The starting design was a helical minibinder of 92 residues, directed at TolA, a cell envelope integrity protein of the Enterobacteriaceae.

Target sequence: MKSIAIAILISCSLSACANKSPTIKVAKNSSINKQLNSQAAEIKQAIEKKFYNISSFSGKSCTLRLQFAPDASLLSVKSEGGDPELCHAALEAASQAKYPPFINDKMYNIFKNAALDFKL

Starting design: QSPIETYMKEFEGPLYGGNRQFREFEELAEDKNKTAEEKLEELRNMIEEAERDYAYLQKQPLSKEEKKIVDEMYEENMELFKDAYEQVLAQQ

Predicted starting complex, target first:
């Protein structure tokens, strides 16, 4: 009876573990990753606002090379390859976009010469 | 659910790889369906990839500021990945 009770408890524990996904608590907030996520999203959104018909390029890709001044002005944008029609549209959108300021010098150094992939 | 995530996937280059891994880690941490074994395997793969990528970046001609960014991202990511690995082990 004692050995059967122990086996039952062990079996219940194993069943409970098998039915639950382990919890991961993130104890620290990574400030560099959060700032990078925010800055990247702002740049992408600025381009998206000027990118009409993007959904018509499903299955296509393009890579742009963006260069920025410290004040977030676009110094240049070039195609580094991809679908010619998507790349033309992406270049037009990036050239017309209004870019928000960099959060700090660290973000400027990350994004000042950046390749942005459009993959649909 | 951002339209950006549907069409404009990623920035590329040596300074972005650690951030891609961080975003994959966030998805794993929020996942409610993967087993302990699956999460441990993914975390092990993230740790190994981060170590390989960091070793590669140490050999690249990075400026002092770029090196500081790479070091900071690696150290923060590794702390997160290893702590998560220990947490999942403790729940088995």
């Amino acid at each position: 009876m004692k050995s059967i009770a122990i086996a039952i408890l062990i079996s219940c524990s194993l069943s409970a573990c098998a039915n639950k996904s382990p919890t991961i608590k993130v104890a620290k907030n990574s400030s560099i990753n959060k700032q990078l996520n925010s800055q990247a999203a702002e740049i992408k959104q600025a381009i998206e606002k000027k990118f009409y018909n993007i959904s018509s390029f499903s299955g296509k890709s393009c890579t742009l090379r963006l260069q920025f001044a410290p004040d977030a002005s676009l110094l240049s944008v070039k195609s580094e390859g991809g679908d010619p029609e998507l790349c033309h549209a992406a270049l037009e959108a990036a050239s017309q976009a209004k870019y928000p300021p960099f959060i700090n010098d660290k973000m400027y150094n990350i994004f000042k010469n950046a390749a942005l992939d459009f993959k649909l | 659910q951002s339209p950006i995530e549907t069409y404009m996937k990623e920035f590329e280059g040596p300074l972005y790889g650690g951030n891609r891994q961080f975003r994959e880690f966030e998805e794993l941490a929020e996942d409610k369906n993967k087993t302990a074994e699956e999460k441990l395997e993914e975390l092990r793969n993230m740790i190994e990839e981060a170590e390989r990528d960091y070793a590669y970046l140490q050999k690249q001609p990075l400026s002092k500021e770029e090196k500081k960014i790479v070091d900071e991202m690696y150290e923060e990511n590794m702390e997160l990945f290893k702590d998560a690995y220990e947490q999942v082990l403790a729940q088995q």

The binder's loop after helix 1 ran along a target strand, pairing backbones with A115 and D117 and setting its own F11 among hydrophobic side chains. Helix 2 lay against the target's N33 to N37, helix 4 reached the target's I32, K106 and I110, and the target's extended stretch from S21 to V26 lay across several binder helices. All structures and changes in binding described here were computed, not measured.

The first candidate was K32E, and predicted binding improved. This residue, in the binder's loop after helix 2, only grazed the target's S21 before and after, so contacts did not explain the gain. A negative charge may have suited the lysine-rich target better. This became the baseline, against which the next swaps were judged.

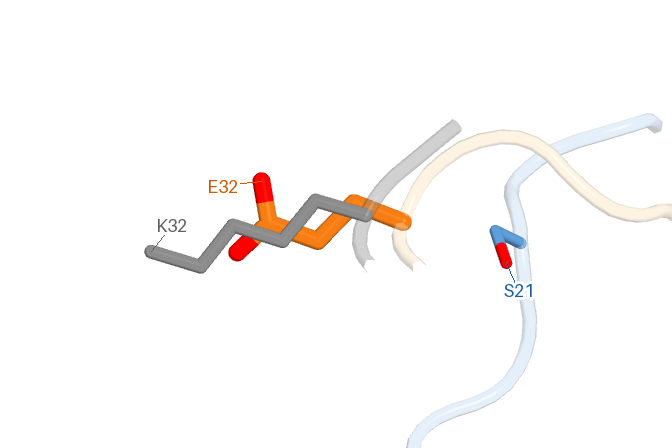
K32E beside the target's S21, with the old side chain gray, the new one orange and target residues blue. The close-ups each come from a single predicted structure, whose polar contacts are dashed; the text follows the consensus of the predictions, so the two can differ.

Per the model, E5D and K9G together probably boosted affinity. Position 5, in helix 1, had no steady target contact in either form. In the following loop, G9 kept the backbone hydrogen bond to the target's K44 but lost the one to D117. Glycine may have eased the loop's bend or removed a positive charge near target lysines, though neither swap was isolated. Both joined K32E in the baseline.

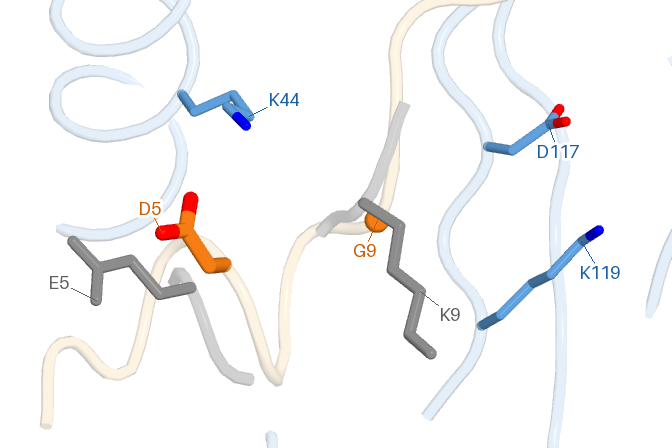
K9G and E5D, with the target's K44, D117 and K119.

With F22Y, predicted affinity held. The helix 2 ring still rested on the target's N33 and now also reached S30. This polar surface apparently accommodated a hydroxyl without rewarding it, and the baseline kept F22.

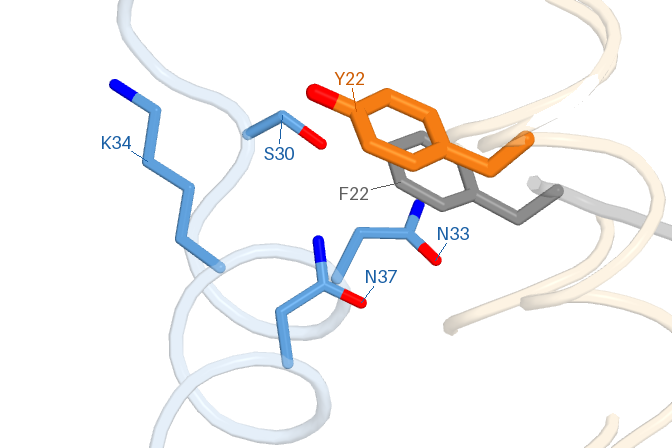
F22Y with the target's S30, N33, K34 and N37.

For F11K, modelled binding worsened sharply. The loop's phenylalanine had nestled among the target's A40, I43, K44, F111, A114 and L116, whereas lysine found no steady partner. The pose shifted, and the binder's G9 and E10 lost their backbone bonds to the target. A charged chain was presumably a poor substitute for a ring in this largely nonpolar pocket.

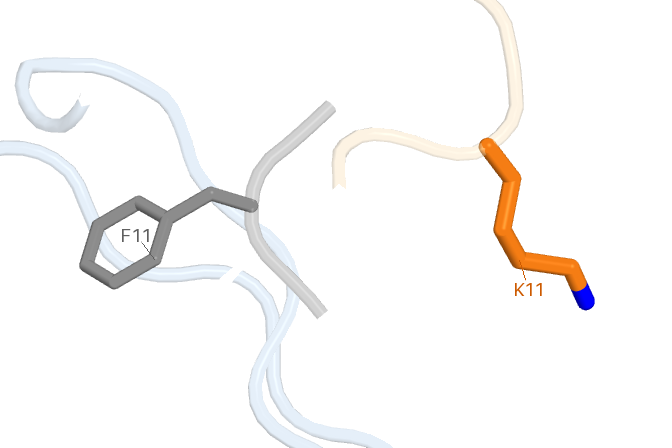
F11K, with the old binder laid onto the new pose and no target residue close enough to draw.

The model suggested that E72I lowered affinity. On helix 4, glutamate had lain against the target's I32 and K106 and formed a salt bridge with that lysine. Isoleucine kept the packing but could not pair charges, a likely cause of the decline. The bridge from the binder's E26 to the target's K34 also disappeared.

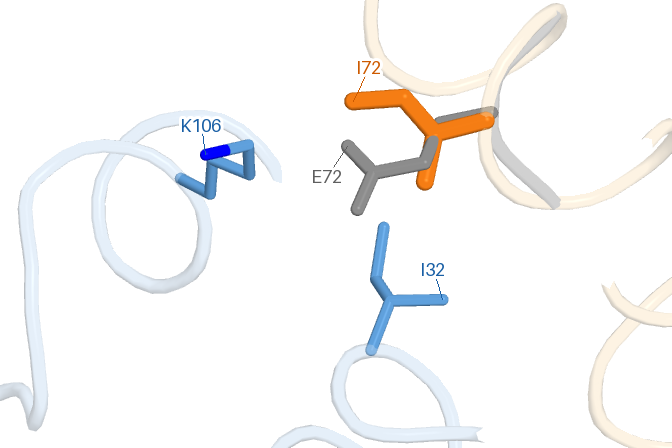
E72I with the target's I32 and K106.

As a result of E72Y, computed affinity decreased. Tyrosine touched the target's I32 but lost K106 altogether, and new packing elsewhere did not compensate. Both replacements thus pointed to the value of the negative charge, and E72 stayed.

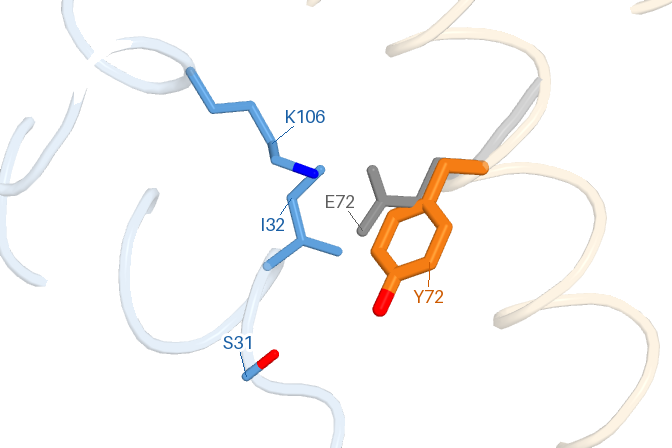
E72Y with the target's S31, I32 and K106.

When E10F was paired with F22Y, predicted binding worsened. The loop's E10 had bonded backbone to backbone with the target's D117, while F10 merely brushed A114 to L116. Y22 again reached the target's S30 and N33. Since F22Y alone had been neutral, E10F was the likelier cause, perhaps by disturbing the strand pairing.

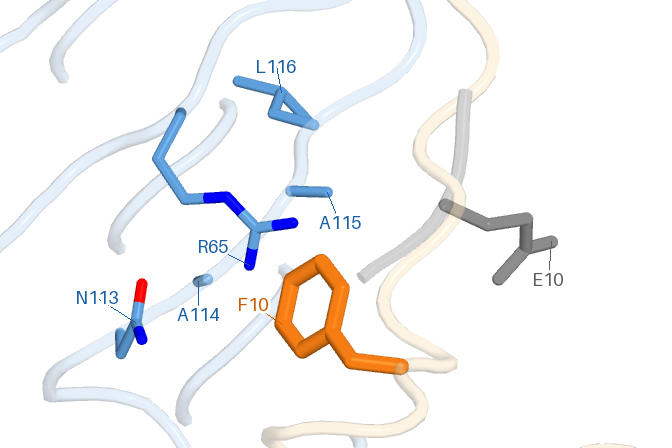
E10F, with the old binder laid onto the new pose, near the target's A114, A115 and L116.

In the model, I69Y probably cut affinity severely. Isoleucine on helix 4 had fitted against the target's N109 and I110, but the variant yielded no reliable pose. The ring may have been too bulky there, although its contacts could not be assessed.

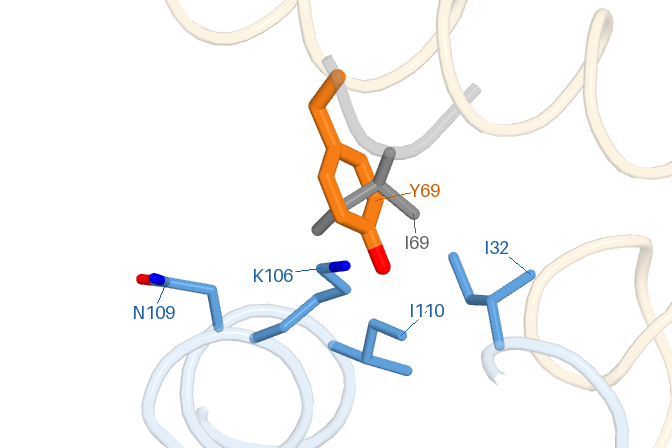
I69Y, laid onto the earlier design's pose, with the target's I32, K106, N109 and I110.

R23Q and N33T together left predicted affinity about level. On helix 2, glutamine hydrogen-bonded to the target's N37, where arginine had only packed. The binder's loop residue 33 skimmed the target's S21 in either form, and its Y7 lost touch with the target's I54. The new bond brought no evident net gain, and neither swap was kept.

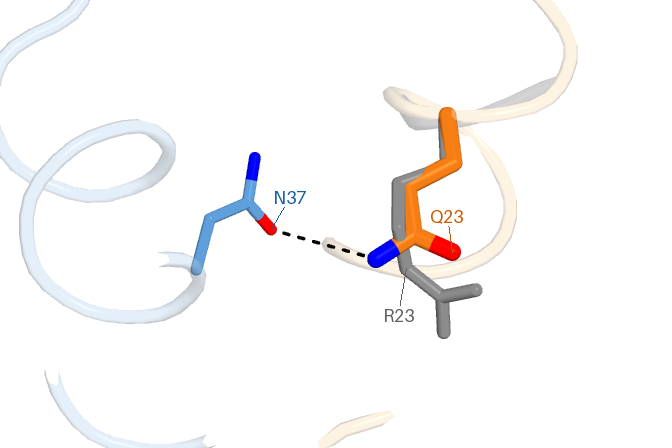
R23Q with the target's N37.

For L15F combined with Y16L, computed binding worsened greatly. Loop residue 15 still leaned on the target's I110. Y16, however, had covered the target's I110 and F111 and hydrogen-bonded to the I110 backbone, while leucine only grazed L36. Losing the ring and hydroxyl was a plausible cause, but the pair could not apportion the damage.

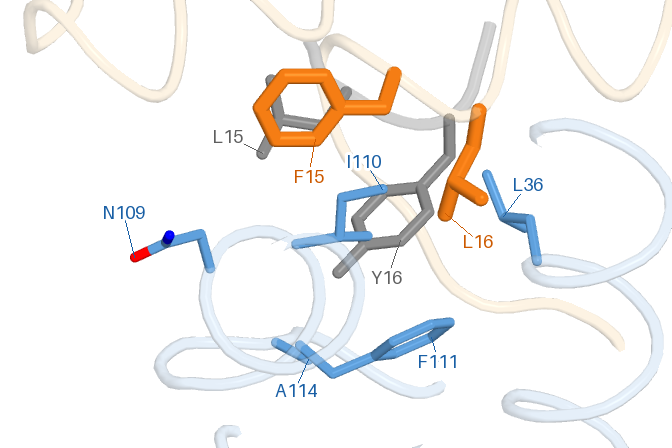
Y16L and L15F, with the target's L36, N109, I110, F111 and A114.

Per the model, N19V probably lowered affinity by a wide margin. This helix 2 asparagine had hydrogen-bonded to the target's N37 and to both the side chain and backbone of its N33. Valine retained only the packing on the target's L36, and the binder's E26 lost its salt bridge. The site appeared to need a polar amide to satisfy its neighbours.

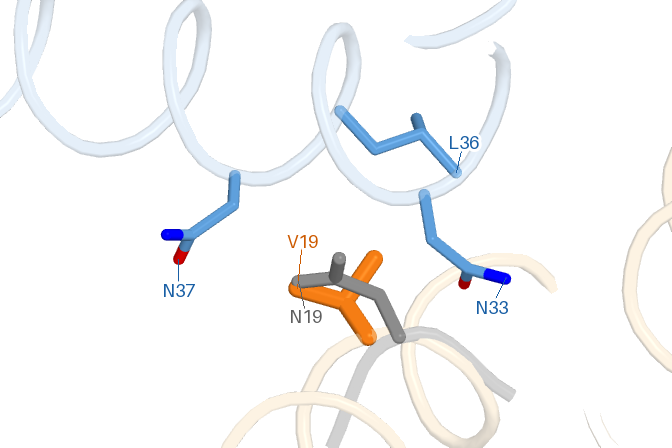
N19V with the target's N33, L36 and N37.

As a result of K34A and M73G, predicted affinity fell steeply, and no trustworthy pose emerged. The binder's loop residue K34 had bonded through its backbone to the target's S21, and M73 on helix 4 had rested on the target's I32. Alanine could in principle keep a backbone bond, whereas glycine removes packing and tends to destabilize helices. That made M73G the stronger suspect, though it was not tested alone.

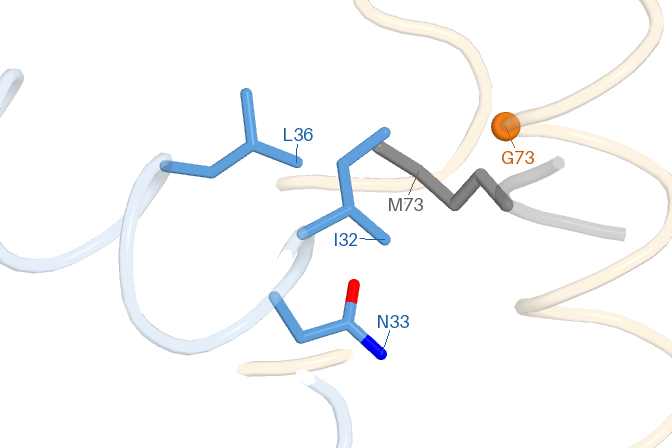
M73G with the target's I32, N33 and L36.

With N33T by itself, modelled binding held. Either small polar residue in this binder loop made only glancing contact with the target's S21, consistent with a peripheral position. The baseline was unchanged.

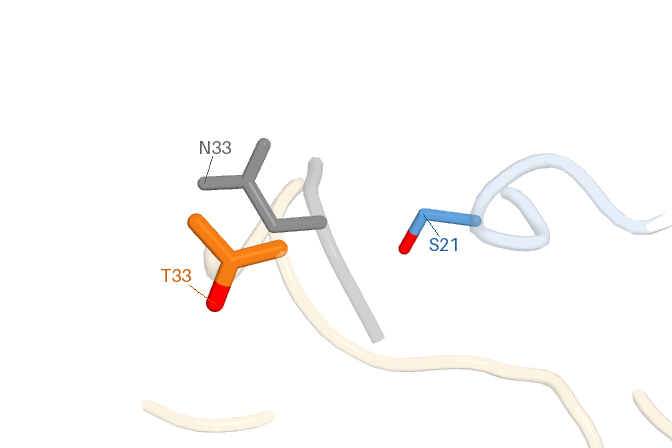
The binder's N33T beside the target's S21.

The model indicated that Y7F probably left affinity much as it was. Tyrosine in helix 1 had lain on the target's I54 and L120, while phenylalanine just brushed K119. That packing seemed to contribute little, but the swap offered no gain and was dropped.

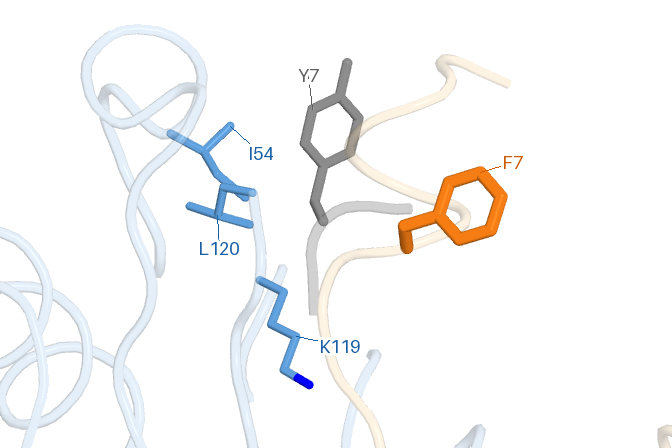
Y7F with the target's I54, K119 and L120.

E10Y together with E32K reduced predicted affinity drastically. Y10 lost the backbone bond to the target's D117 and had no steady contact, echoing E10F. E32K undid the earlier favourable swap, with the same faint touch on the target's S21. Both removed a negative charge, and both may have contributed.

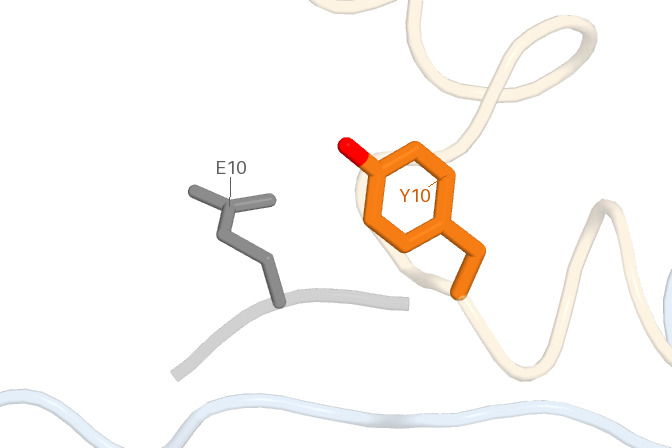
E10Y, with the old binder laid onto the new pose and no target residue close enough to draw.

For L15I, computed binding worsened sharply. Both isomers packed on the target's I110, so the contacts offered no explanation. Branching next to the backbone may have strained the loop. This sensitivity also raised the possibility that L15F had shared in the earlier loss with Y16L.

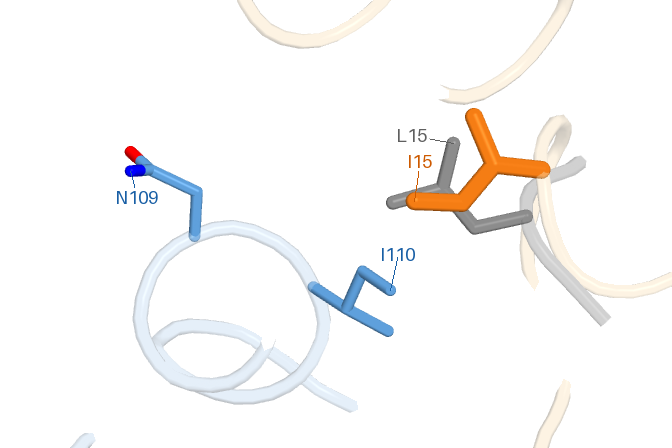
L15I with the target's N109 and I110.

The best design overall carried K32E, E5D and K9G. It was predicted to bind far better than the start, with a confidently modelled interface.

Final design: QSPIDTYMGEFEGPLYGGNRQFREFEELAEDENKTAEEKLEELRNMIEEAERDYAYLQKQPLSKEEKKIVDEMYEENMELFKDAYEQVLAQQ

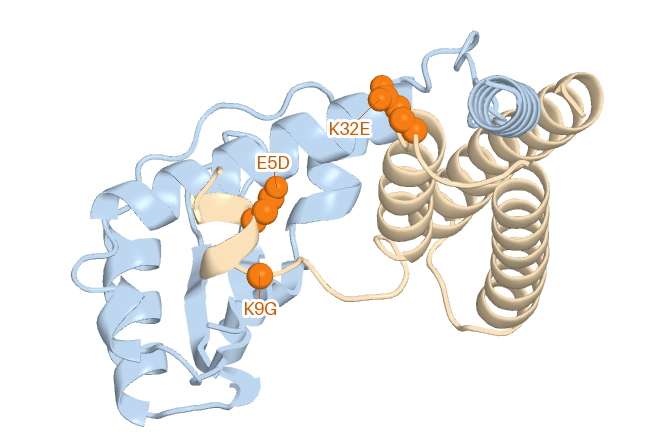
The final complex, with the target pale blue, the binder pale orange and side chains that differ from the start as orange spheres.

Taken together, the predictions favored a binder whose first loop paired with the target's A115 to D117 strand and placed phenylalanine at position 11 in the adjoining hydrophobic pocket. Around the target's I110, they favored leucine at binder position 15, isoleucine at 69 and probably tyrosine at 16. The target's N33 and N37 were best met by asparagine at 19, its K106 by glutamate at 72, and its I32 probably by a nonpolar chain such as methionine at 73.

The predicted gains came from around those anchors: glutamate at binder position 32, and aspartate at 5 with glycine at 9. Both steps made the binder more negative, although charge remained an inferred explanation. The swaps tried at 7, 22, 23 and 33 made little difference. The predictions argued against a charge in the hydrophobic pocket, aromatic rings at 10 or 69, isoleucine at 15, and trading the polar partners at 19 or 72 for hydrophobic packing.